Client: Which surface does this nanobody cover? The target is a pyridoxamine 5'-phosphate oxidase-related FMN-binding protein from Sphingobacteriaceae.

Target sequence: MENNHDSSVENLKGQEAIEKLNTLVEKAKTCFFCTGIKTGIPANAIPMTALEVDDRGNIWFISKKDSTKNKDIEQDPFTHLFFQGSTYSNFLSVYGISEIIIDQNKLDKLWDSSFNTWFESKEDPNITLIKLIPSEAHYWESKNGHLITLAQIALSGFLGEANDVGREGDLEI

Starting nanobody: QVQLQESGGGLVQAGGSLRLSCAVSGITVSRAIMYWYRQAPGKQRELVAIIVNELETIYADSAKGRFTISRDNTKNTVYLQMDNLKPEDTAVYYCNARRRLVEYWGQGTQVTVSS

In silico complex, binder last:
């Protein structure tokens, strides 16, 4: 029995990749933001909310200047993001390089009043932005909005048969 | 077997230009993060430039405005165009590729800038 069906793979490039990336990030909103990525030891993984995906495909976050994640990025900028938009679909893995950005104009555009929980105002000198520049990204989703049940997932893996309700692919920016 | 081979180094007078090339085999440059580093005698190796994807490059402060990293996906080759060279740019220049936590280094090419 052949378990391979190529119709379940859809790789996207350029603008289509950026648009898909934006859709998946907007659906999930939050991710595990992973720094300190080394073989044989646990990465530092924390939940973070993505503020936007810009028109170049970069993903923006807000952080504190003296946070552990900023220190990790300064020593080793490699970053892995894991987004999940629903229980069984809309998964996104993004690997790339993070930059710490101090840019008041960009901050003004991204600012939301909910940030007053952590910062007195958008002029707080302890505010930094993080720009994640993607190098590799991969996504997994259900086709045509179908809900994927535990039975479908278990049957697919258990029988070794391809499941025609799912799609995955690389996002090449 | 992954191999990175730099070329294009040499002797040039201050104010001049050079283009370094890094020919890559065994991996695809468009699916890796590609770097140029340099190391002057008695100094630590330092970053010069990074090309992360088709749209995004990062430069060290010493390189901004003078150096340009680029790649040619059909030749699987990465370039460093170096303009307005200064004696302080004298160093061995190294190409580096990183993909999925594995690093690959070239053997380096000497750039010497005379005053």
């Amino acid at each position: 029995m052949e378990n391979n069906h190529d119709s379940s793979v859809e790789n996207l490039k350029g603008q289509e990749a950026i648009e898909k990336l934006n859709t998946l990030v907007e659906k999930a909103k939050t991710c595990f933001f992973c720094t300190g990525i080394k073989t044989g030891i646990p990465a530092n993984a924390i939940p973070m909310t993505a503020l936007e995906v810009d028109d170049r495909g970069n993903i923006w976050f807000i952080s504190k200047k003296d946070s552990t994640k900023n220190k990790d990025i300064e020593q080793d900028p490699f970053t892995h993001l894991f987004f999940q938009g629903s229980t069984y679909s809309n998964f996104l893995s993004v690997y790339g390089i993070s930059e710490i950005i101090i840019d008041q104009n960009k901050l003004d555009k991204l600012w939301d009043s909910s940030f007053n929980t952590w910062f007195e105002s958008k002029e707080d000198p302890n505010i930094t932005l993080i720009k994640l520049i993607p190098s590799e990204a991969h996504y997994w989703e259900s086709k045509n909005g179908h809900l994927i049940t535990l039975a479908q997932i278990a049957l697919s893996g258990f029988l070794g048969e391809a499941n025609d309700v799912g799609r995955e692919g690389d996002l090449e920016i | 077997q992954v191999q990175l081979q730099e070329s294009g180094g040499g002797l040039v007078q201050a104010g001049g230009s050079l283009r370094l090339s890094c020919a890559v085999s065994g991996i695809t440059v468009s699916r890796a993060i590609m770097y140029w580093y340099r190391q002057a005698p008695g100094k630590q190796r330092e970053l010069v430039a990074i090309i992360v994807n088709e749209l995004e490059t990062i430069y060290a402060d010493s390189a901004k405005g003078r150096f340009t990293i680029s790649r040619d996906n059909t030749k699987n080759t990465v370039y460093l165009q170096m303009d307005n060279l200064k004696p302080e740019d004298t160093a061995v220049y190294y190409c580096n590729a990183r993909r999925r936590l594995v690093e690959y280094w070239g053997q380096g090419t000497q750039v010497t800038v005379s005053s």

Consultant: Mostly β-strands, where the target's hydrophobic F78, I97 and I133 lie among charged residues such as R56, E99 and E136. Numbering is sequential along each chain, with no antibody scheme. All structures and outcomes here come from computer predictions rather than laboratory measurements.

Client: Take the starting nanobody as the baseline. Its E56, in CDR2, forms a salt bridge with target R56, hydrogen-bonds to N58 and rests against I133. What does E56P do?

Consultant: The modelled interface deteriorates sharply, and no reliable binding arrangement emerges. Proline removes the carboxylate and constrains the backbone, and either could be responsible.

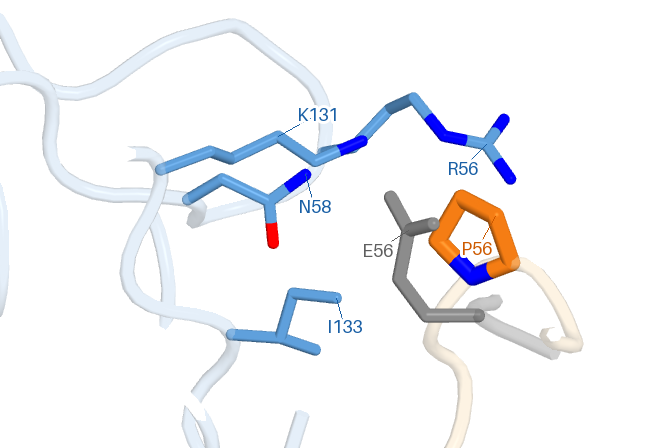
E56P overlaid on the earlier pose, with the old side chain gray, the new one orange and target R56, N58, K131 and I133 blue. Dashes in these pictures mark polar contacts in a single prediction; the discussion ignores those that don't recur across predictions.

Client: In CDR3, R99 pairs with the target's E136. How does R99Y fare?

Consultant: Much like the baseline, which stays. Tyrosine only grazes E136, while binder I33 picks up target G96. That salt bridge appears dispensable.

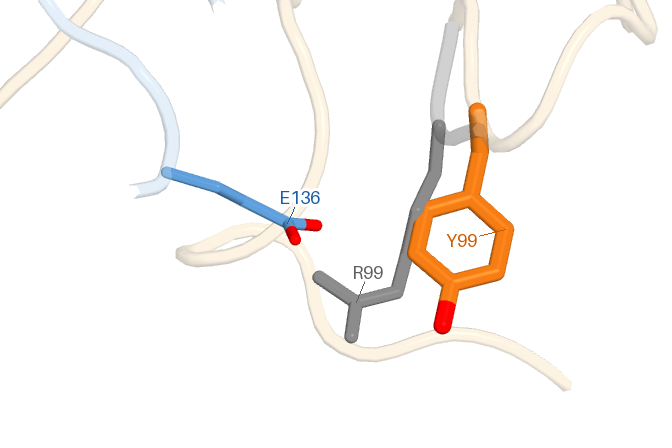
R99Y beside target E136.

Client: What about I58T, where the CDR2 isoleucine lies against target E99?

Consultant: There is a large deterioration, and the mutant cannot be placed with confidence. Threonine is smaller and more polar, so it may cover the nearby hydrophobic surface poorly.

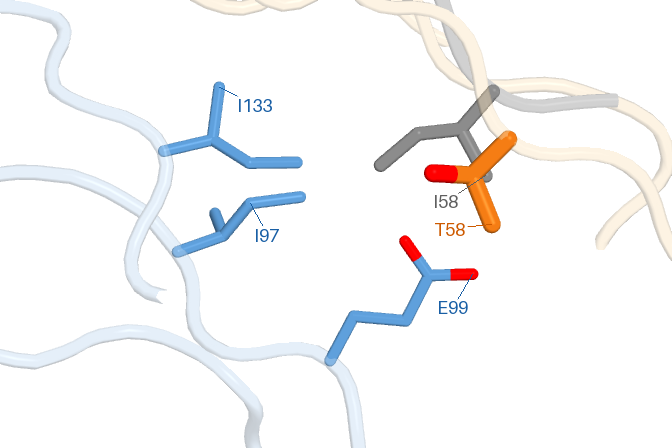
I58T with target I97, E99 and I133.

Client: Y35 in CDR1 leans on target F78. What happens with Y35D?

Consultant: The modelled interface deteriorates. Aspartate hardly reaches F78. Contacts appear with target P77, I97 and K131, but binder R31 loses its salt bridge to D170, and CDR2 loses hydrogen bonds to target P134 and R56. A charge beside the aromatic ring may unsettle the fit.

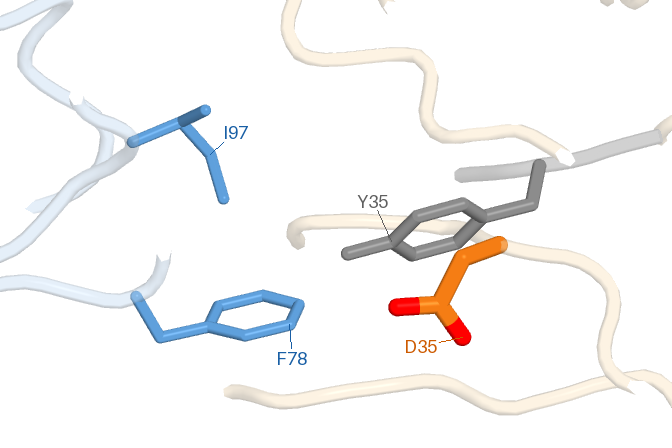
Y35D near target F78 and I97.

Client: E103 in CDR3 has no lasting contact with the target. And E103Q?

Consultant: The modelled interface holds level, so the baseline is still the starting design. Glutamine finds no partner either, which probably explains it. Elsewhere, binder L101 meets target T39, and binder R31 loses its pairing with E172.

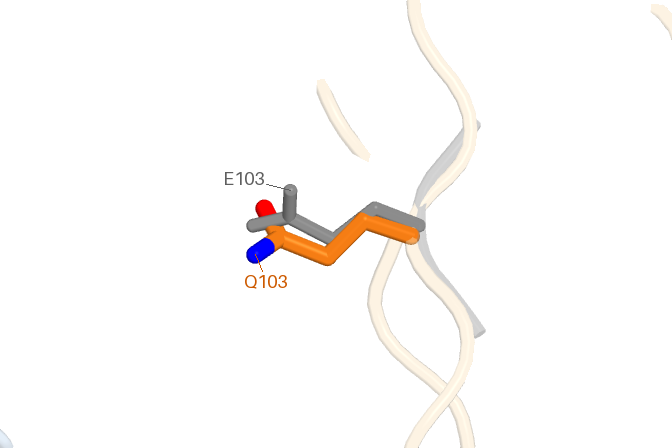
E103Q, with no target residue near enough to draw.

Client: R98, also in CDR3, sits against target F78. What comes of R98Q?

Consultant: The modelled interface improves, and this mutant becomes the baseline. Glutamine still touches F78, while target K38 gains packing from binder L101 and a salt bridge from binder E103. The link between binder R31 and E172 goes. Removing a positive charge near K38 plausibly lets the loop settle closer.

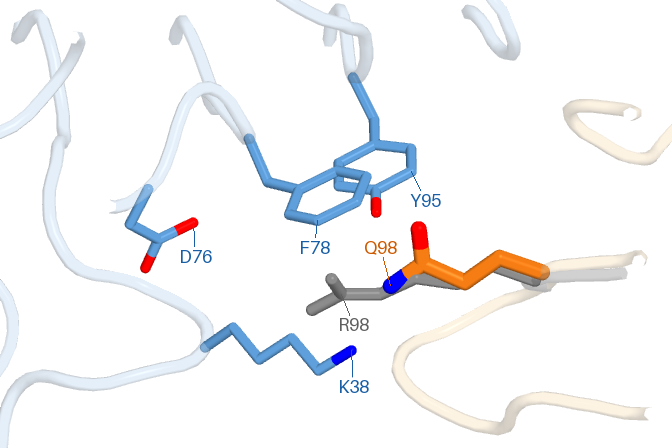
R98Q among target K38, D76, F78 and Y95.

Client: Suppose Y35G and E54A come together. Binder Y35 now only brushes F78, and E54 in CDR2 shares a backbone hydrogen bond with target I173.

Consultant: Together they improve the modelled interface, and both are carried forward. G35 makes no stable contact, and A54 keeps the backbone bond. Binder R31 regains E172, I50 meets target I97, and the V52 backbone bonds to target S135, although CDR3 loses a salt bridge to E136 and packing on K38. Shedding a negative charge near the target's acidic C-terminus may help, but neither swap can be credited alone.

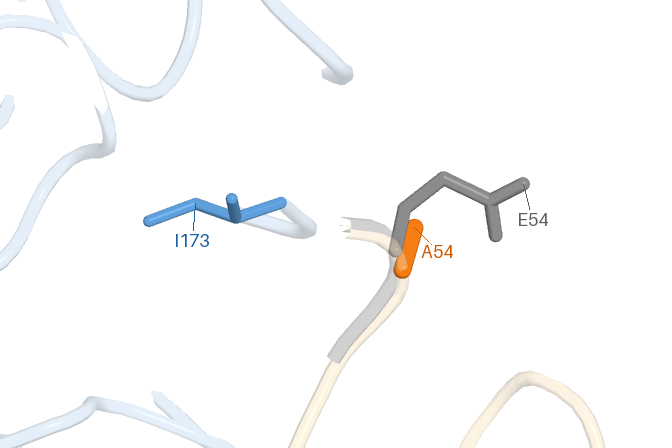
E54A beside target I173.

Client: How about A54F with L55E? Binder A54 has that backbone bond, while L55 lies against target R56 and I173 and bonds to R56 through its backbone.

Consultant: That pair makes the modelled interface deteriorate severely. F54 rests on target R56, E55 has no persistent partner, and the bond from binder V52 to S135 disappears, despite added contacts with target I97 and K131. Bulk at 54, charge replacing leucine at 55, or both may dislodge the loop.

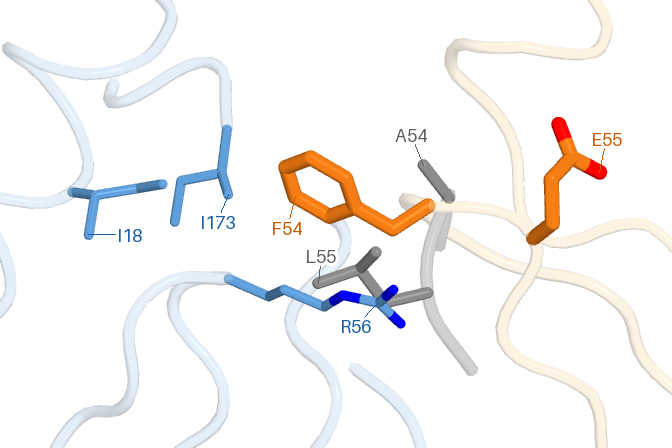
A54F and L55E with target I18, R56 and I173, the old binder overlaid on the new pose.

Client: N53 in CDR2 hydrogen-bonds to the backbone of target P134 and touches I173. Where does N53Q lead?

Consultant: To a deterioration. Glutamine bonds to target S135 instead, and binder V52, A54 and L55 lose their backbone hydrogen bonds to the target. Binder E56 gains a salt bridge with K131 but approaches the like-charged E99. The extra methylene seems to push CDR2 out of register.

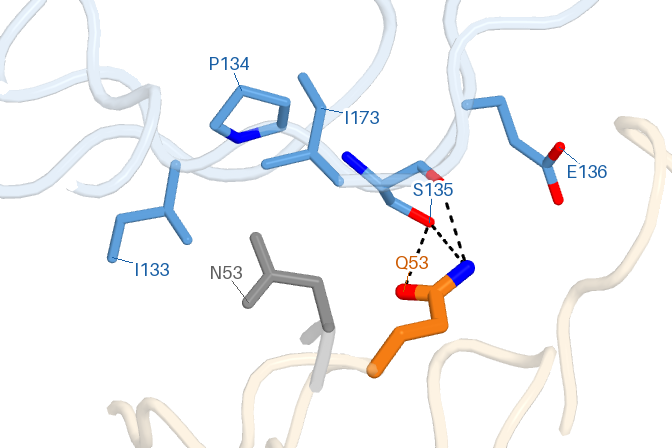
N53Q with target I133, P134, S135, E136 and I173.

Client: R100 in CDR3 now uses its backbone to bond to target E136. What does R100K change?

Consultant: Very little, and the baseline stands. Lysine makes the same bond, as one might expect of a main-chain contact.

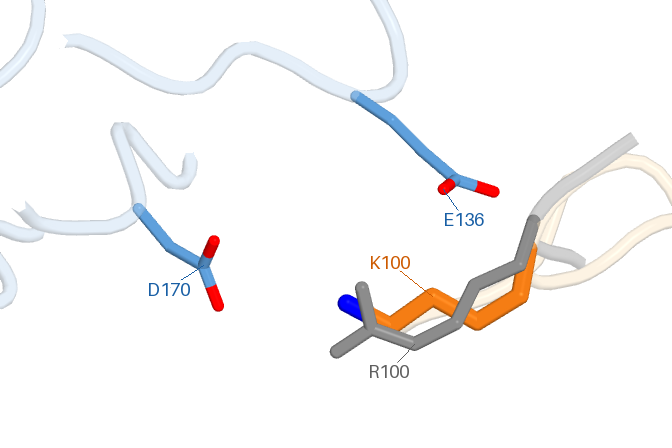
R100K near target E136 and D170.

Client: In CDR1, I33 nestles against target F78, Y95 and S135. What is predicted for I33M?

Consultant: An improvement in the modelled interface, so M33 joins the baseline. It keeps those partners and adds target I97, while binder Q98 comes off F78. The longer, more flexible side chain probably fits this hydrophobic patch more fully.

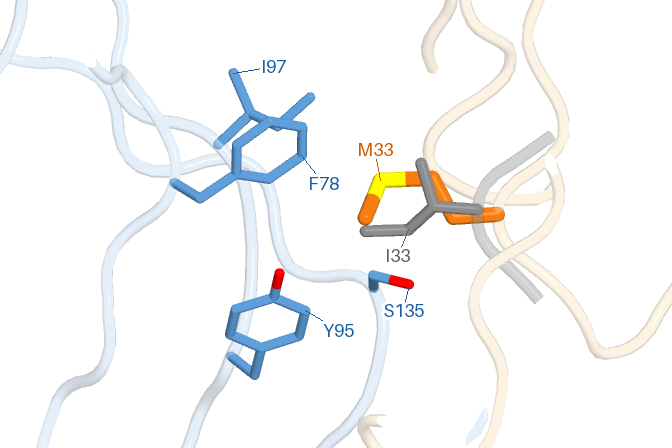
I33M against target F78, Y95, I97 and S135.

Client: Binder N53 still holds the P134 backbone and touches I173. What about N53D?

Consultant: Here the modelled interface deteriorates greatly. Aspartate merely skims target I133, P134 and I173, and binder L55 parts from I173. Asparagine can donate a hydrogen bond to a backbone carbonyl, whereas charged aspartate cannot. Taken with N53Q, this suggests the position needs both a donor and a particular length.

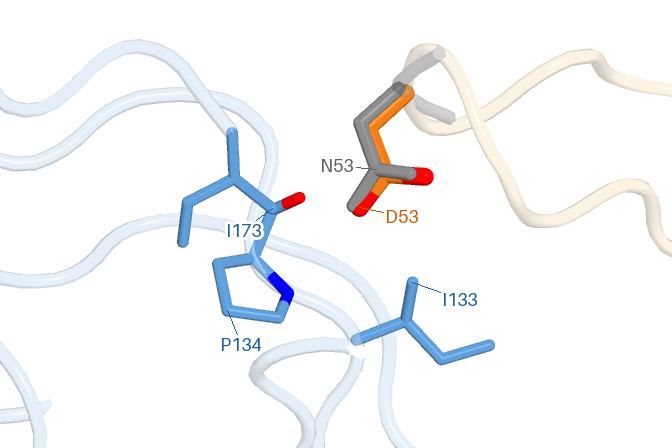
N53D beside target I133, P134 and I173.

Client: Binder Q98 now lies on target Y95 and hydrogen-bonds to it, and E103 pairs with target K38. How do Q98R and E103Q do together?

Consultant: The modelled interface deteriorates. R98 touches F78 and keeps a bond to Y95, but Q103 lets go of K38. E103Q made little difference earlier, with arginine at 98, so this mutant probably just surrenders the benefit of R98Q.

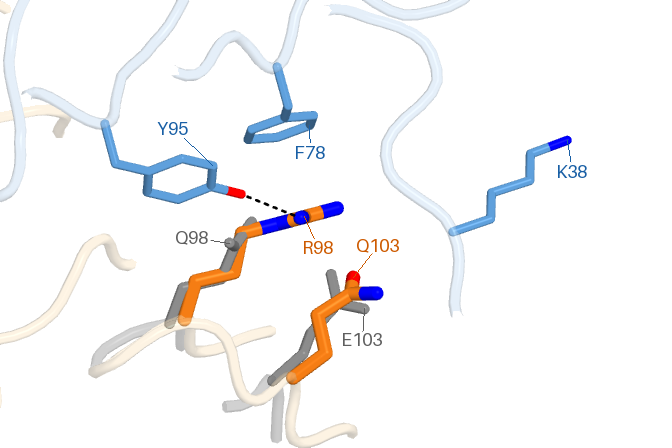
Q98R and E103Q with target K38, F78 and Y95.

Client: And R31K with L55I? R31 in CDR1 has only a glancing contact with target E172, while L55 still engages target R56 and I173.

Consultant: The result is about even, and neither swap is kept. K31 has no regular partner, and I55 reproduces leucine's packing and backbone bond. A similar aliphatic residue apparently serves at 55.

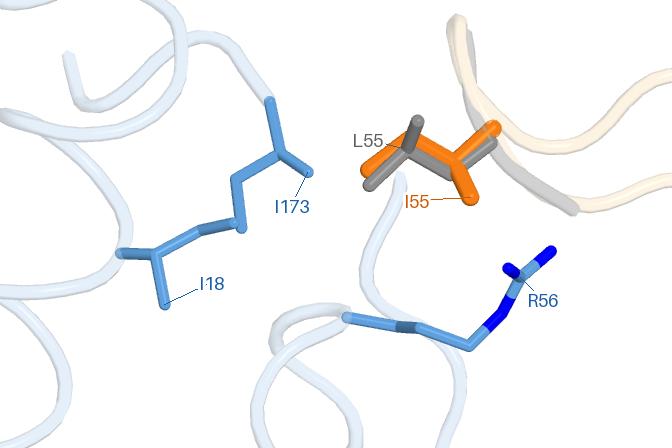
L55I near target I18, R56 and I173.

Client: L101 in CDR3 rests on target H80 and Y95. What follows from L101M?

Consultant: The modelled interface is essentially unchanged, so leucine stays. Methionine covers the same residues, and binder Q98 touches F78 again. Either hydrophobic side chain seems adequate.

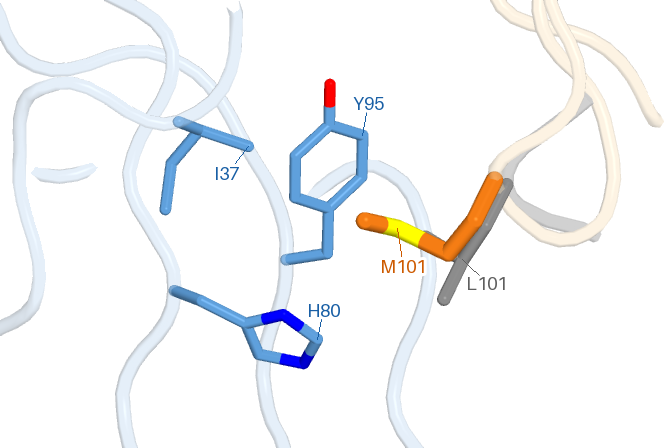
L101M with target I37, H80 and Y95.

Client: Consider M33I with R100G. Binder M33 spans target F78, Y95, I97 and S135, and R100 has its backbone bond to E136.

Consultant: A steep deterioration follows. I33 lacks the Y95 contact, while the G100 backbone bonds to both Y95 and E136. Binder I50 and I58 leave target I97, and Q98 loses its bond to Y95, despite new contacts with target D170, F78 and I37. Undoing I33M likely costs something, and glycine may loosen CDR3, but their shares are uncertain.

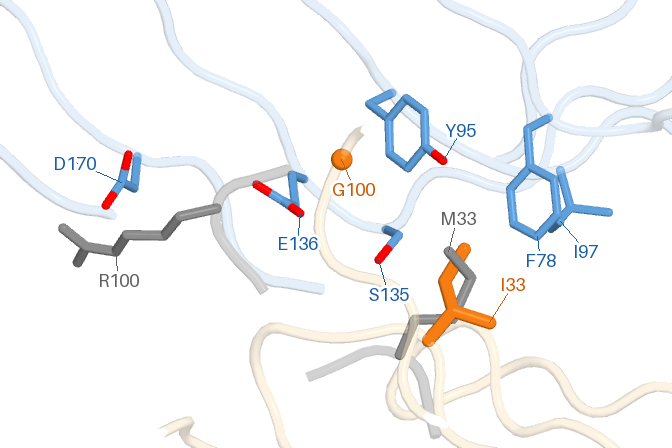
M33I and R100G with target F78, Y95, I97, S135, E136 and D170.

Client: Which design comes out best overall?

Consultant: The one carrying I33M, Y35G, E54A and R98Q. Its interface is confidently predicted and far improved over the start.

Its sequence: QVQLQESGGGLVQAGGSLRLSCAVSGITVSRAMMGWYRQAPGKQRELVAIIVNALETIYADSAKGRFTISRDNTKNTVYLQMDNLKPEDTAVYYCNAQRRLVEYWGQGTQVTVSS

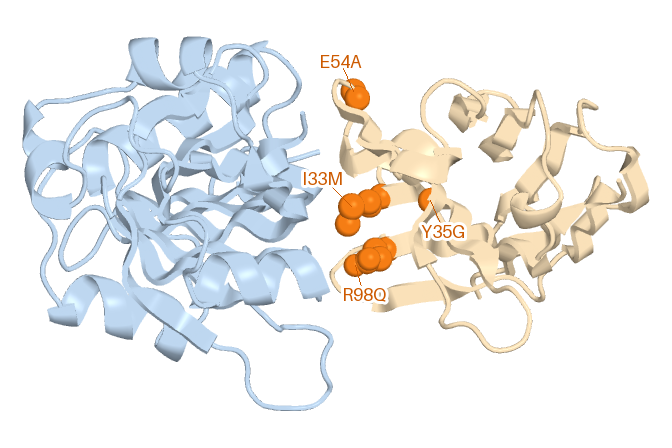
The whole final complex, with the target pale blue, the binder pale orange and side chains that differ from the start as orange spheres.

Client: So what does this target want from a binder?

Consultant: The predictions favor a closely fitted CDR2: asparagine at 53 for the target's P134 backbone, glutamate at 56 for target R56 and N58, a small residue at 54, and leucine or isoleucine at 55. They also favor hydrophobic cover across target F78, Y95, I97 and I133, supplied by binder M33, I50, V52 and I58. In CDR3, they prefer neutral glutamine at 98, with E103 facing target K38 and leucine or methionine at 101. Binder positions 31 and 99 look more forgiving, 100 accepts lysine, and 35 can be glycine, at least alongside A54.

In the binder, they argue against proline at 56, threonine at 58, aspartate at 35, glutamine or aspartate at 53, and arginine at 98, as well as the pairs A54F with L55E and M33I with R100G.